# Antibody Fv variants against a Bacillota AraC/XylS-type domain

The target was a helix-turn-helix (HTH) AraC/XylS-type domain-containing protein from Bacillota, possibly represented here by just one domain.

Target sequence: MLGEAVYIIQNQYSENLTLDDVARQVFISPYYLSHLFREELGVTFLEYLTRIRMEEAKRLLCDRSLTILDISARVGYEDPSYFSKVFKKNTGVSPNQYRK

Starting Fv: VH: EVQLQESGPSLVKPSQTLSLTCSVTGDTTGLSIWSWIRKFPGNKLEYMGYIFYDGDTEYHPSLKSRISITRDTSKNQYYLQLNSVTTEDTATYYCASNGPIVWGAGTTVTVSS VL: DIVLTQSPATLSVTPGDSVSLSCRASQSVDSFLHWYQQKSHESPRLLIKYANTRMSGIPSRFSGSGSGTDFTLSINSVETEDFGMYFCQQDYDDPLTFGGGTKLEIK

Predicted starting complex, target first:
């Protein structure tokens, strides 16, 4: 159940993915899925999705031919500025500083 | 659609704490970052800091020792506290969301004896 | 801190003129440069995001260009409602900063 949800996130993180979308794909209520994330993983759905996106962003930042704007879109953020702020929040440095 | 409105005192004495409230009404879907920005006499804008939906903050380094941005999610309100104000803190204060794409109306605060 | 230098400080024009407003960053901000308009007694309004993307409802006479350190806001055939202050703002890196502004005024 939770394993299927994690698998979906790992393969769909680059899309506009919501808790409701994942809950629908694993055939449970959003409330129950949210509960499973808190109980089994100790994080919210959004925190988990963000973790997956940030790990991919770190890998992509090694490719200096990609702009920060490109990387933001590839990891599922429509707003590059929001992506940069979330990245700094999660890693302690901006995307630009990270790739130095 | 979302609307932001600043409120608080229009006059604060030097060395006191400036406290402002940003009240948010309407649909906040997709809004994750809330900011305080001020405009000094002479049209200079300063981005004071911002707060994420989960309460984490980022402050301008020059203000870090005396600024606090907080929230009350049950009231849809965001707060600015600026300690130890001087006449140089006289400005129009704005709250804003994301980017910022949506600005409040602004509130003018004068710091004077 | 990334310093944004706007020039000229004041631009006096006649309605119908075409103008360009400059914003130069002290270091590259990639395309993380945004343009705001602020008229008297109003809050700032976002015109252009990410250097060249015009916001919905902004007239097509406004356009933005540039990347890295040099950015331009162009107004083709200025209208009377366009007079006011124009600010650039970067959110490439903290602290987030604004330019000093350009006042567009009637000649």
């Amino acid at each position: 159940m939770l394993g299927e949800a994690v698998y979906i996130i790992q393969n769909q993180y680059s899309e506009n993915l919501t808790l409701d979308d994942v809950a629908r794909q694993v055939f449970i209520s959003p409330y129950y899925l949210s509960h499973l994330f808190r109980e089994e993983l100790g994080v919210t759905f959004l925190e988990y999705l963000t973790r997956i996106r940030m790990e991919e962003a770190k890998r992509l930042l090694c490719d200096r031919s990609l702009t920060i704007l490109d990387i933001s879109a590839r990891v599922g953020y429509e707003d590059p500025s929001y992506f940069s702020k979330v990245f700094k929040k999660n890693t302690g440095v901006s995307p630009n500083q990270y790739r130095k | 659609e979302v609307q932001l409105q600043e409120s608080g005192p229009s006059l604060v004495k030097p060395s006191q704490t400036l406290s402002l409230t940003c009240s948010v009404t309407g649909d906040t879907t997709g809004l994750s970052i809330w900011s305080w920005i001020r405009k000094f006499p002479g049209n200079k804008l300063e981005y004071m800091g911002y707060i994420f939906y989960d309460g984490d903050t980022e402050y301008h380094p020059s203000l870090k020792s005396r600024i606090s941005i907080t929230r009350d999610t049950s009231k849809n309100q965001y707060y600015l506290q600026l300690n130890s104000v001087t006449t140089e803190d006289t400005a129009t204060y704005y709250c804003a969301s994301n980017g910022p794409i949506v600005w409040g109306a602004g509130t003018t605060v004068t710091v004077s004896s | 801190d990334i310093v944004l230098t706007q020039s000229p400080a004041t631009l006096s024009v006649t309605p119908g003129d075409s103008v360009s407003l400059s914003c130069r960053a002290s270091q590259s901000v990639d395309s993380f440069l945004h343009w705001y308009q602020q008229k008297s007694h109003e809050s700032p309004r976002l015109l252009i995001k990410y250097a060249n993307t015009r916001m919905s409802g902004i007239p097509s006479r406004f356009s933005g260009s540039g990347s890295g350190t040099d950015f331009t806001l162009s107004i083709n055939s200025v209208e009377t409602e366009d007079f006011g202050m124009y600010f650039c703002q970067q959110d490439y890196d903290d602290p987030l900063t604004f330019g000093g502004g350009t006042k567009l005024e009637i000649k």

The site was mostly helical. It included a largely nonpolar patch (I68, L69, P80), polar residues (D79, S81, S84, S94, N96), L46 and Y82, and the lysines K85, K88 and K89. The starting heavy chain lay against L46, Y82 and the lysines, while the light chain covered the patch and polar residues and also reached K85 and K88.

All structures and outcomes here were computed, not measured. Numbering is sequential along each chain, and each variant was built on and compared with the incumbent, the best design so far.

## Heavy-chain G99R with light-chain D94E

Our model suggested that this pair severely hindered recognition of the target. Heavy-chain G99, in CDR-H3, had made no lasting contact, and light-chain D94, in CDR-L3, had formed a salt bridge with target K88. The variant could not be placed reliably, so contacts offered no explanation.

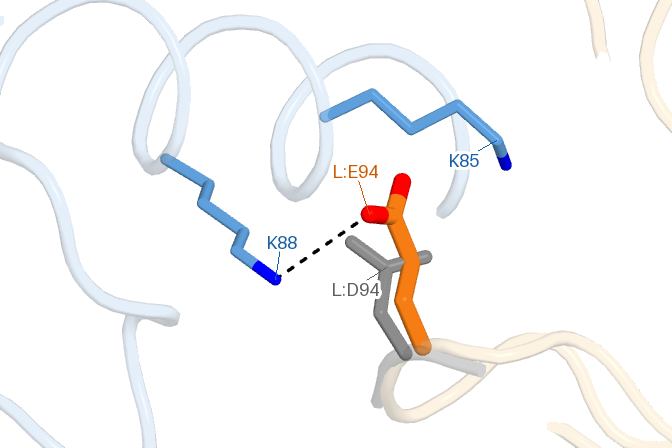
Light-chain D94E near target K85 and K88, with the old side chain gray, the new one orange and target residues blue. In every panel, a dashed line is a polar contact in that particular model; only those that persist from model to model count as bonds in the text.

## Heavy-chain Y50E with light-chain D94E

This combination was likely a major setback for binding. Heavy-chain Y50, in CDR-H2, had rested against target K85. Glutamate offered a complementary charge but gave up the ring that can support a lysine's hydrocarbon stem. No dependable complex emerged, and the starting design remained the incumbent.

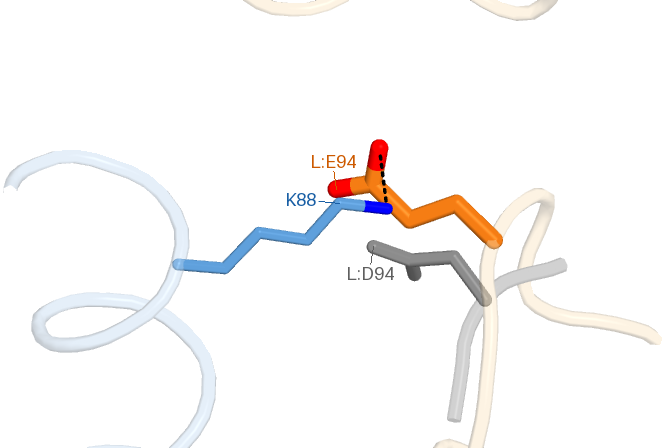
Light-chain D94E beside target K88.

## Heavy-chain I33Y, D56Y and G99R with light-chain D94E

Predicted binding with these four mutations improved, and the variant became the incumbent. Heavy-chain Y33, in CDR-H1, kept isoleucine's packing on target Y82 and K85 and added a hydrogen bond to K85. Heavy-chain Y56 still lay against K89 but gave up the salt bridge, and R99 found no stable partner. Light-chain E94 both bridged to K88 and packed against it.

G99R and D94E had fared badly as a pair, so one or both new tyrosines apparently made the difference in that background.

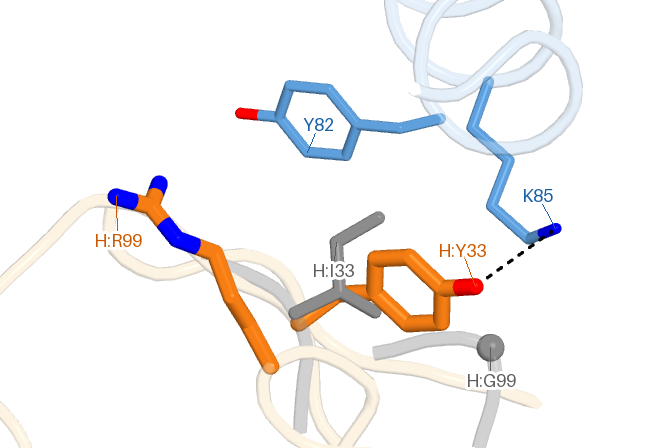
Heavy-chain I33Y and G99R with target Y82 and K85.

## Heavy-chain L31K, S32T and Y56D with light-chain E94D

The predicted effect of this set was unfavorable. Heavy-chain K31 still touched target L46 and gained a backbone hydrogen bond to Y82, which T32, like the serine, only grazed. The restored aspartates formed salt bridges with K89 and K88 but did not pack against them, and heavy-chain Y33 lost its bond to K85. Charge pairing may have been a poor substitute for close fit.

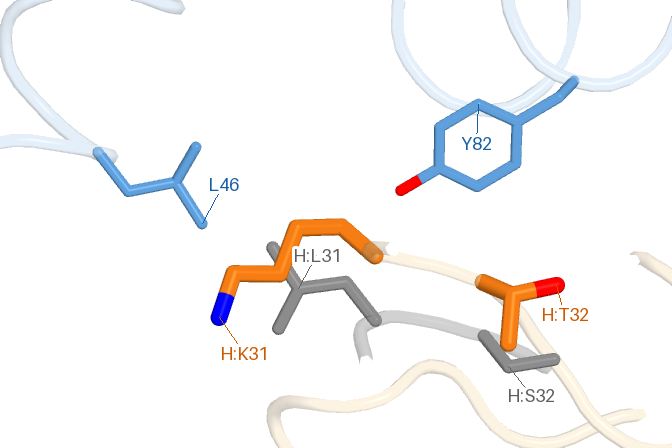
Heavy-chain L31K and S32T with target L46 and Y82.

## Heavy-chain Y33Q with light-chain L96Q

The sequence containing both glutamines was predicted to bind much more loosely. Heavy-chain Q33 still met target K85 but lost the hydrogen bond and the packing on Y82. Light-chain position 96 stayed at the fringe of K85. Losing the ring was a plausible cause, though it was not tested separately.

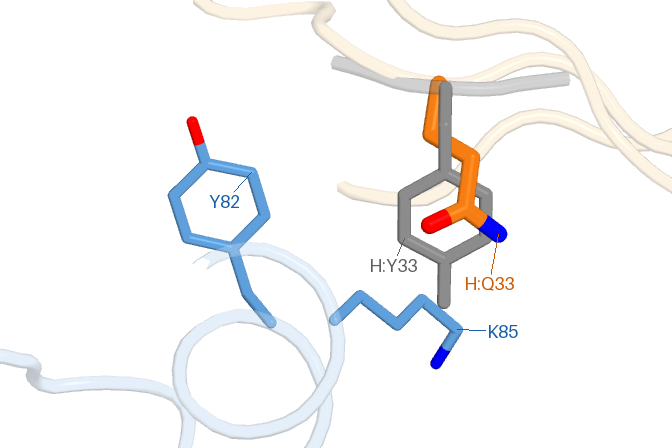
Heavy-chain Y33Q beside target Y82 and K85.

## Heavy-chain S32E with light-chain F32E, D93S and E94S

This variant was expected to bind far less tightly than the incumbent, and its placement was uncertain. Light-chain F32, in CDR-L1, had covered target I68, L69, P80 and S81, a poor setting for a charge. Light-chain D93 had hydrogen-bonded to S94 and N96, and serine could not reproduce E94's salt bridge to K88. Heavy-chain S32 had hardly reached Y82.

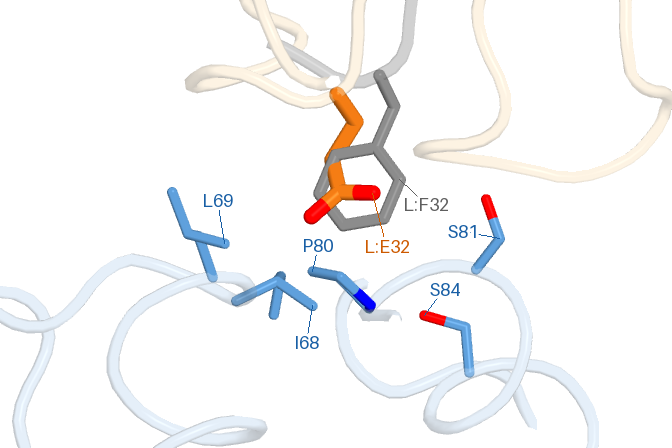
Light-chain F32E with target I68, L69, P80, S81 and S84.

## Heavy-chain Y33I and Y56T with light-chain F32E and E94S

Our model suggested that these mutations greatly weakened recognition, and it found no convincing complex. They removed rings from target Y82, K85, K89 and the nonpolar patch, plus the charge facing K88. Light-chain F32E and E94S were shared with the previous variant, making both suspect without separating them.

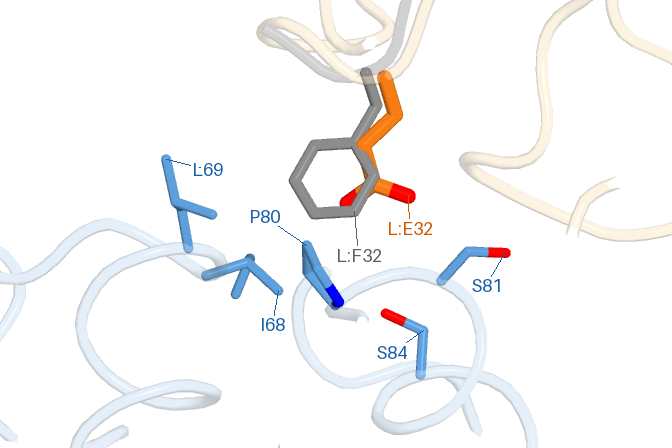
Light-chain F32E facing target I68, L69, P80, S81 and S84.

## Heavy-chain E58D with light-chain F32Y

These conservative mutations were likely a setback. Heavy-chain D58 kept the salt bridge with target K88 but, being shorter, no longer packed against it. Light-chain Y32 held I68, L69 and P80, exchanging packing on S81 for a hydrogen bond to S84. The new bond apparently did not repay the lost fit.

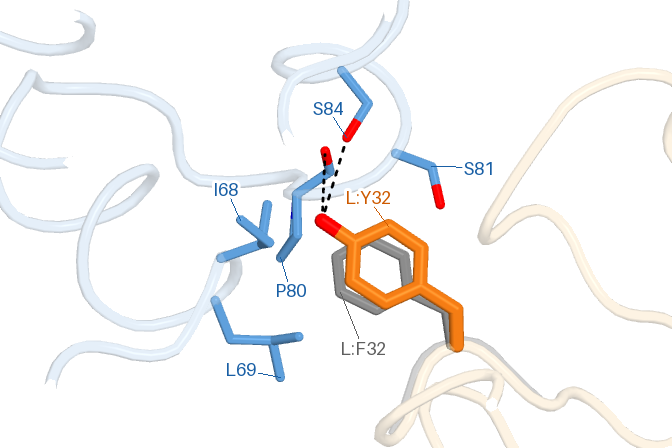
Light-chain F32Y among target I68, L69, P80, S81 and S84.

## Heavy-chain L31T and Y33V with light-chain D30N and Y50L

Predicted binding with this set worsened sharply, leaving no trustworthy structure. Light-chain Y50, in CDR-L2, had packed on target P80 and hydrogen-bonded to D79 and S81, bonds that a leucine side chain cannot make. The heavy-chain mutations shrank residues facing L46, Y82 and K85, while light-chain D30 had only brushed T67 and I68.

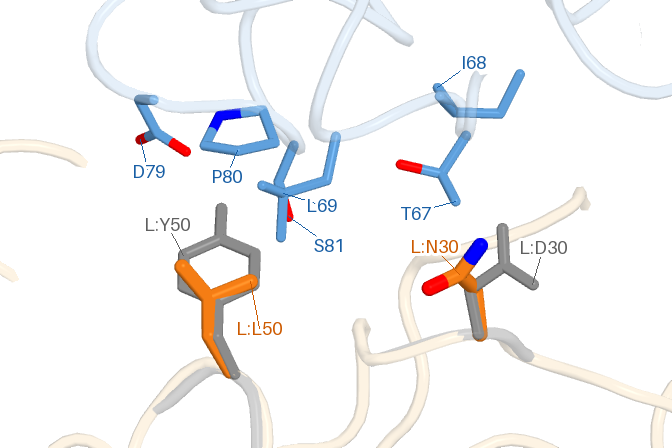
Light-chain Y50L and D30N, laid onto the earlier design's pose, with target T67, I68, L69, D79, P80 and S81.

## Heavy-chain D54W and E58W

The computed effect of the two tryptophans was strongly unfavorable, and the binding orientation was unresolved. These CDR-H2 acids had formed salt bridges with target K89 and K88, respectively. Lost charge, added bulk or both could have been responsible.

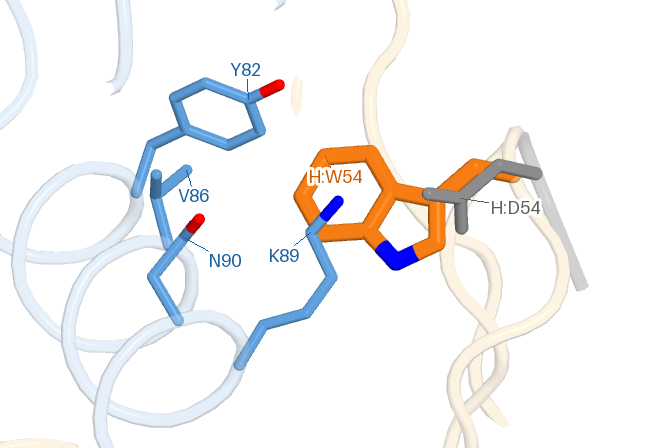
Heavy-chain D54W, laid onto the earlier design's pose, with target Y82, V86, K89 and N90.

## Heavy-chain S32A with light-chain F32W, D93N and E94D

The sequence containing these mutations was modelled as binding far more loosely. Light-chain W32 kept phenylalanine's contacts and reached target S84, and heavy-chain A32 packed on Y82. However, light-chain N93 lost the hydrogen bond to N96, D94 bridged to K88 without packing, and Y50 lost a bond to S81. The larger ring may have disturbed its neighbors, but the contacts only partly explained so large a drop.

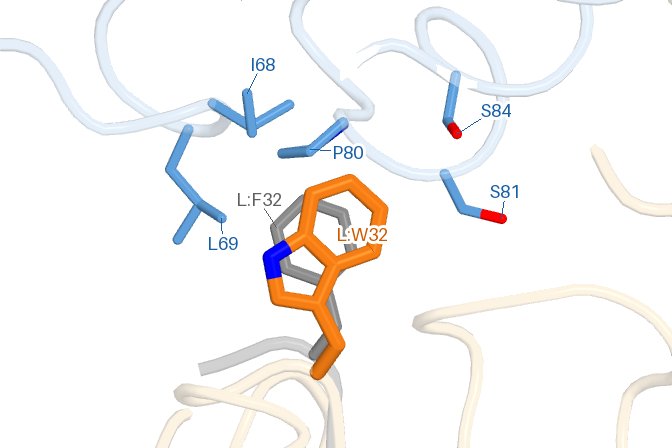
Light-chain F32W against target I68, L69, P80, S81 and S84.

## Light-chain Y50H and L96D

This variant was expected to bind more tightly than the incumbent, and replaced it. Light-chain H50 retained packing on target P80 and a hydrogen bond to S81, but lost the bonds to D79 and the S81 backbone. Light-chain D96 turned a marginal contact with K85 into a salt bridge, and E94 also reached that lysine. Heavy-chain R99 now packed on Y82, while Y33 lost its bond to K85. Better charge pairing around K85 was a plausible source of the gain, although neither mutation was tried alone.

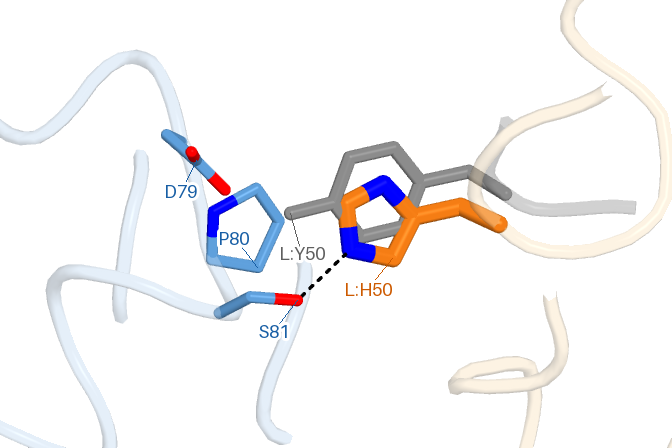
Light-chain Y50H beside target D79, P80 and S81.

## Heavy-chain Y56H with light-chain Y92L

Our model suggested that this pair enhanced recognition, and it became the incumbent. Heavy-chain H56 packed on target K89 as tyrosine had. Light-chain L92 kept the packing on I68 and N96 without the hydrogen bond to N96. Nearby, light-chain S28 gained a backbone bond to N96, and D30 packed on I68 and bonded to its backbone. The smaller leucine may have let CDR-L1 settle closer.

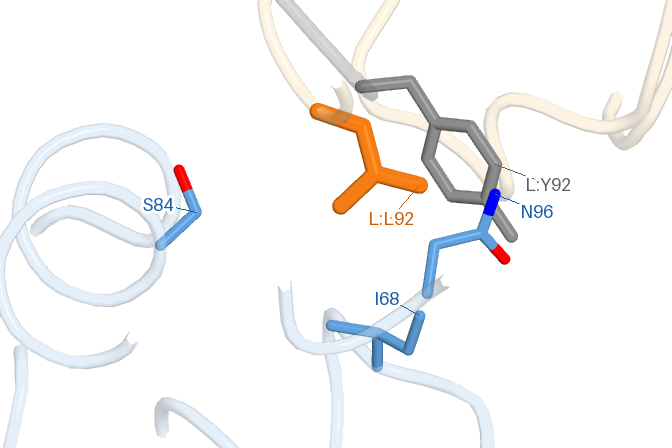
Light-chain Y92L with target I68, S84 and N96.

## Heavy-chain Y50G and F52W

This pair was likely a serious setback. Heavy-chain G50 lost contact with target K85, and W52 kept Y82 and K85 but released V86 and K89. Heavy-chain Y33 also lost Y82, Y53 lost L46, and E58 lost its salt bridge to K88. Removing one ring and enlarging another seemed to unsettle much of the heavy-chain surface.

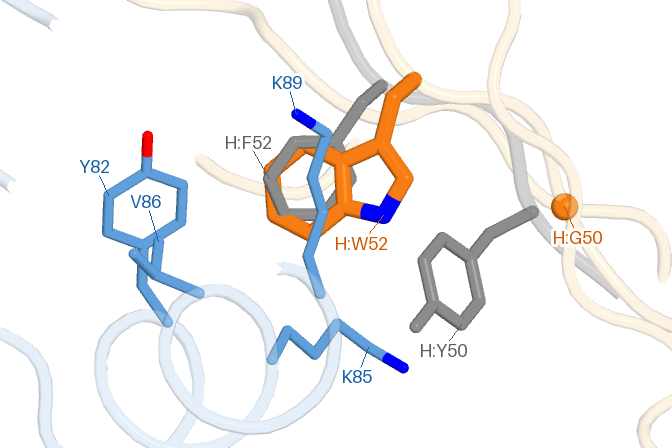
Heavy-chain F52W and Y50G with target Y82, K85, V86 and K89.

## Heavy-chain Y50L and E58D with light-chain D91E and L92R

Computed binding with these mutations worsened greatly. Heavy-chain L50 still packed on target K85, and D58 both bridged to and packed on K88, so their contacts did not explain the decline. Light-chain E91 kept the hydrogen bond to S81 but lost the backbone bond to S84. Light-chain R92 traded packing on I68 and N96 for a backbone bond to N96, which S28 lost. A positive charge may have suited the surface beside I68 poorly.

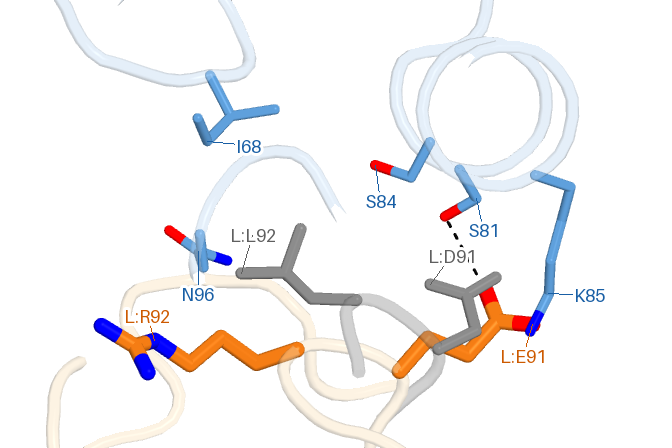
Light-chain L92R and D91E with target I68, S81, S84, K85 and N96.

## Heavy-chain Y53W with light-chain F32V

The predicted effect here was unfavorable. Heavy-chain W53 stayed on target L46 and added a hydrogen bond to Y82. Light-chain V32 touched only P80, giving up I68, L69 and S81, and H50 lost L69 and switched its hydrogen bond from S81 to D79. Valine was probably too small for the patch, which could have masked any benefit from the tryptophan.

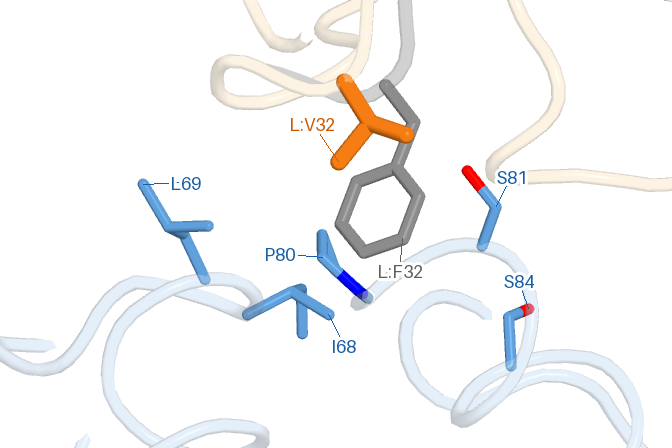
Light-chain F32V facing target I68, L69, P80, S81 and S84.

## Light-chain S28R and D96E

The sequence containing these mutations was predicted to bind more loosely. Light-chain E96 preserved the salt bridge with target K85, but R28 lost the backbone bond to N96 and found no other partner. Light-chain D30 lost contacts with I68 and L69, and F32 with S81, suggesting that CDR-L1 had shifted.

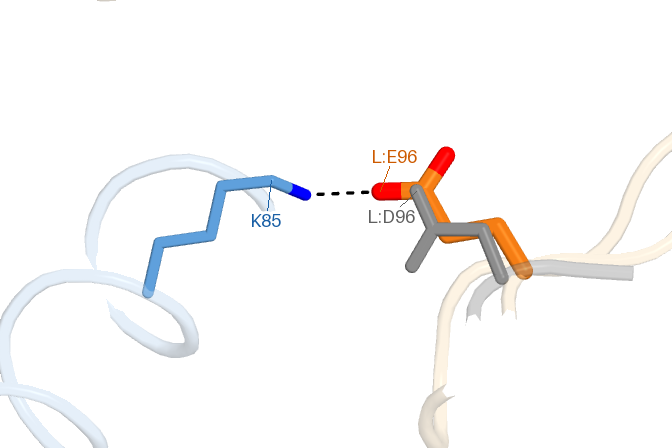
Light-chain D96E beside target K85.

## The final design

The best design was the incumbent established by heavy-chain Y56H and light-chain Y92L. Relative to the start, it carried heavy-chain I33Y, D56H and G99R and light-chain Y50H, Y92L, D94E and L96D. Its predicted binding was far better, and its interface was modelled with confidence.

Final Fv: VH: EVQLQESGPSLVKPSQTLSLTCSVTGDTTGLSYWSWIRKFPGNKLEYMGYIFYDGHTEYHPSLKSRISITRDTSKNQYYLQLNSVTTEDTATYYCASNRPIVWGAGTTVTVSS VL: DIVLTQSPATLSVTPGDSVSLSCRASQSVDSFLHWYQQKSHESPRLLIKHANTRMSGIPSRFSGSGSGTDFTLSINSVETEDFGMYFCQQDLDEPDTFGGGTKLEIK

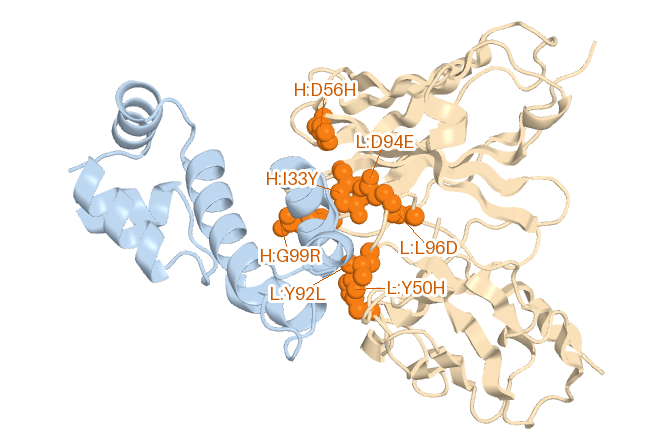
The final complex, with the target pale blue, the binder pale orange and side chains that differ from the start as orange spheres.

## What the predictions favor at this site

The predictions favored meeting the target's lysines with both rings and acids. Heavy-chain Y33, Y50 and F52 packed on K85, with Y33 and F52 also covering Y82, and F52 and H56 supported K89. The charges came from heavy-chain D54 for K89, heavy-chain E58 and light-chain E94 for K88, and light-chain E94 and D96 for K85. Heavy-chain L31 and Y53 supplied hydrophobic contact with L46.

Around target I68, L69 and P80, the preferred light chain had phenylalanine at 32, a compact hydrogen-bonding ring at 50 and leucine at 92. Small polar light-chain residues, S28, D30, D91 and D93, completed the surface through side-chain and backbone hydrogen bonds.

The predictions argued against replacing light-chain F32 or heavy-chain Y50, giving up the ring at heavy-chain 33, removing the acids facing the lysines, or putting arginine at light-chain 28 or 92. An added hydrogen bond or larger ring did not guarantee a gain. Because every variant combined mutations, these preferences are inferences, and a pair that fared badly in one background could still belong to a better design in another.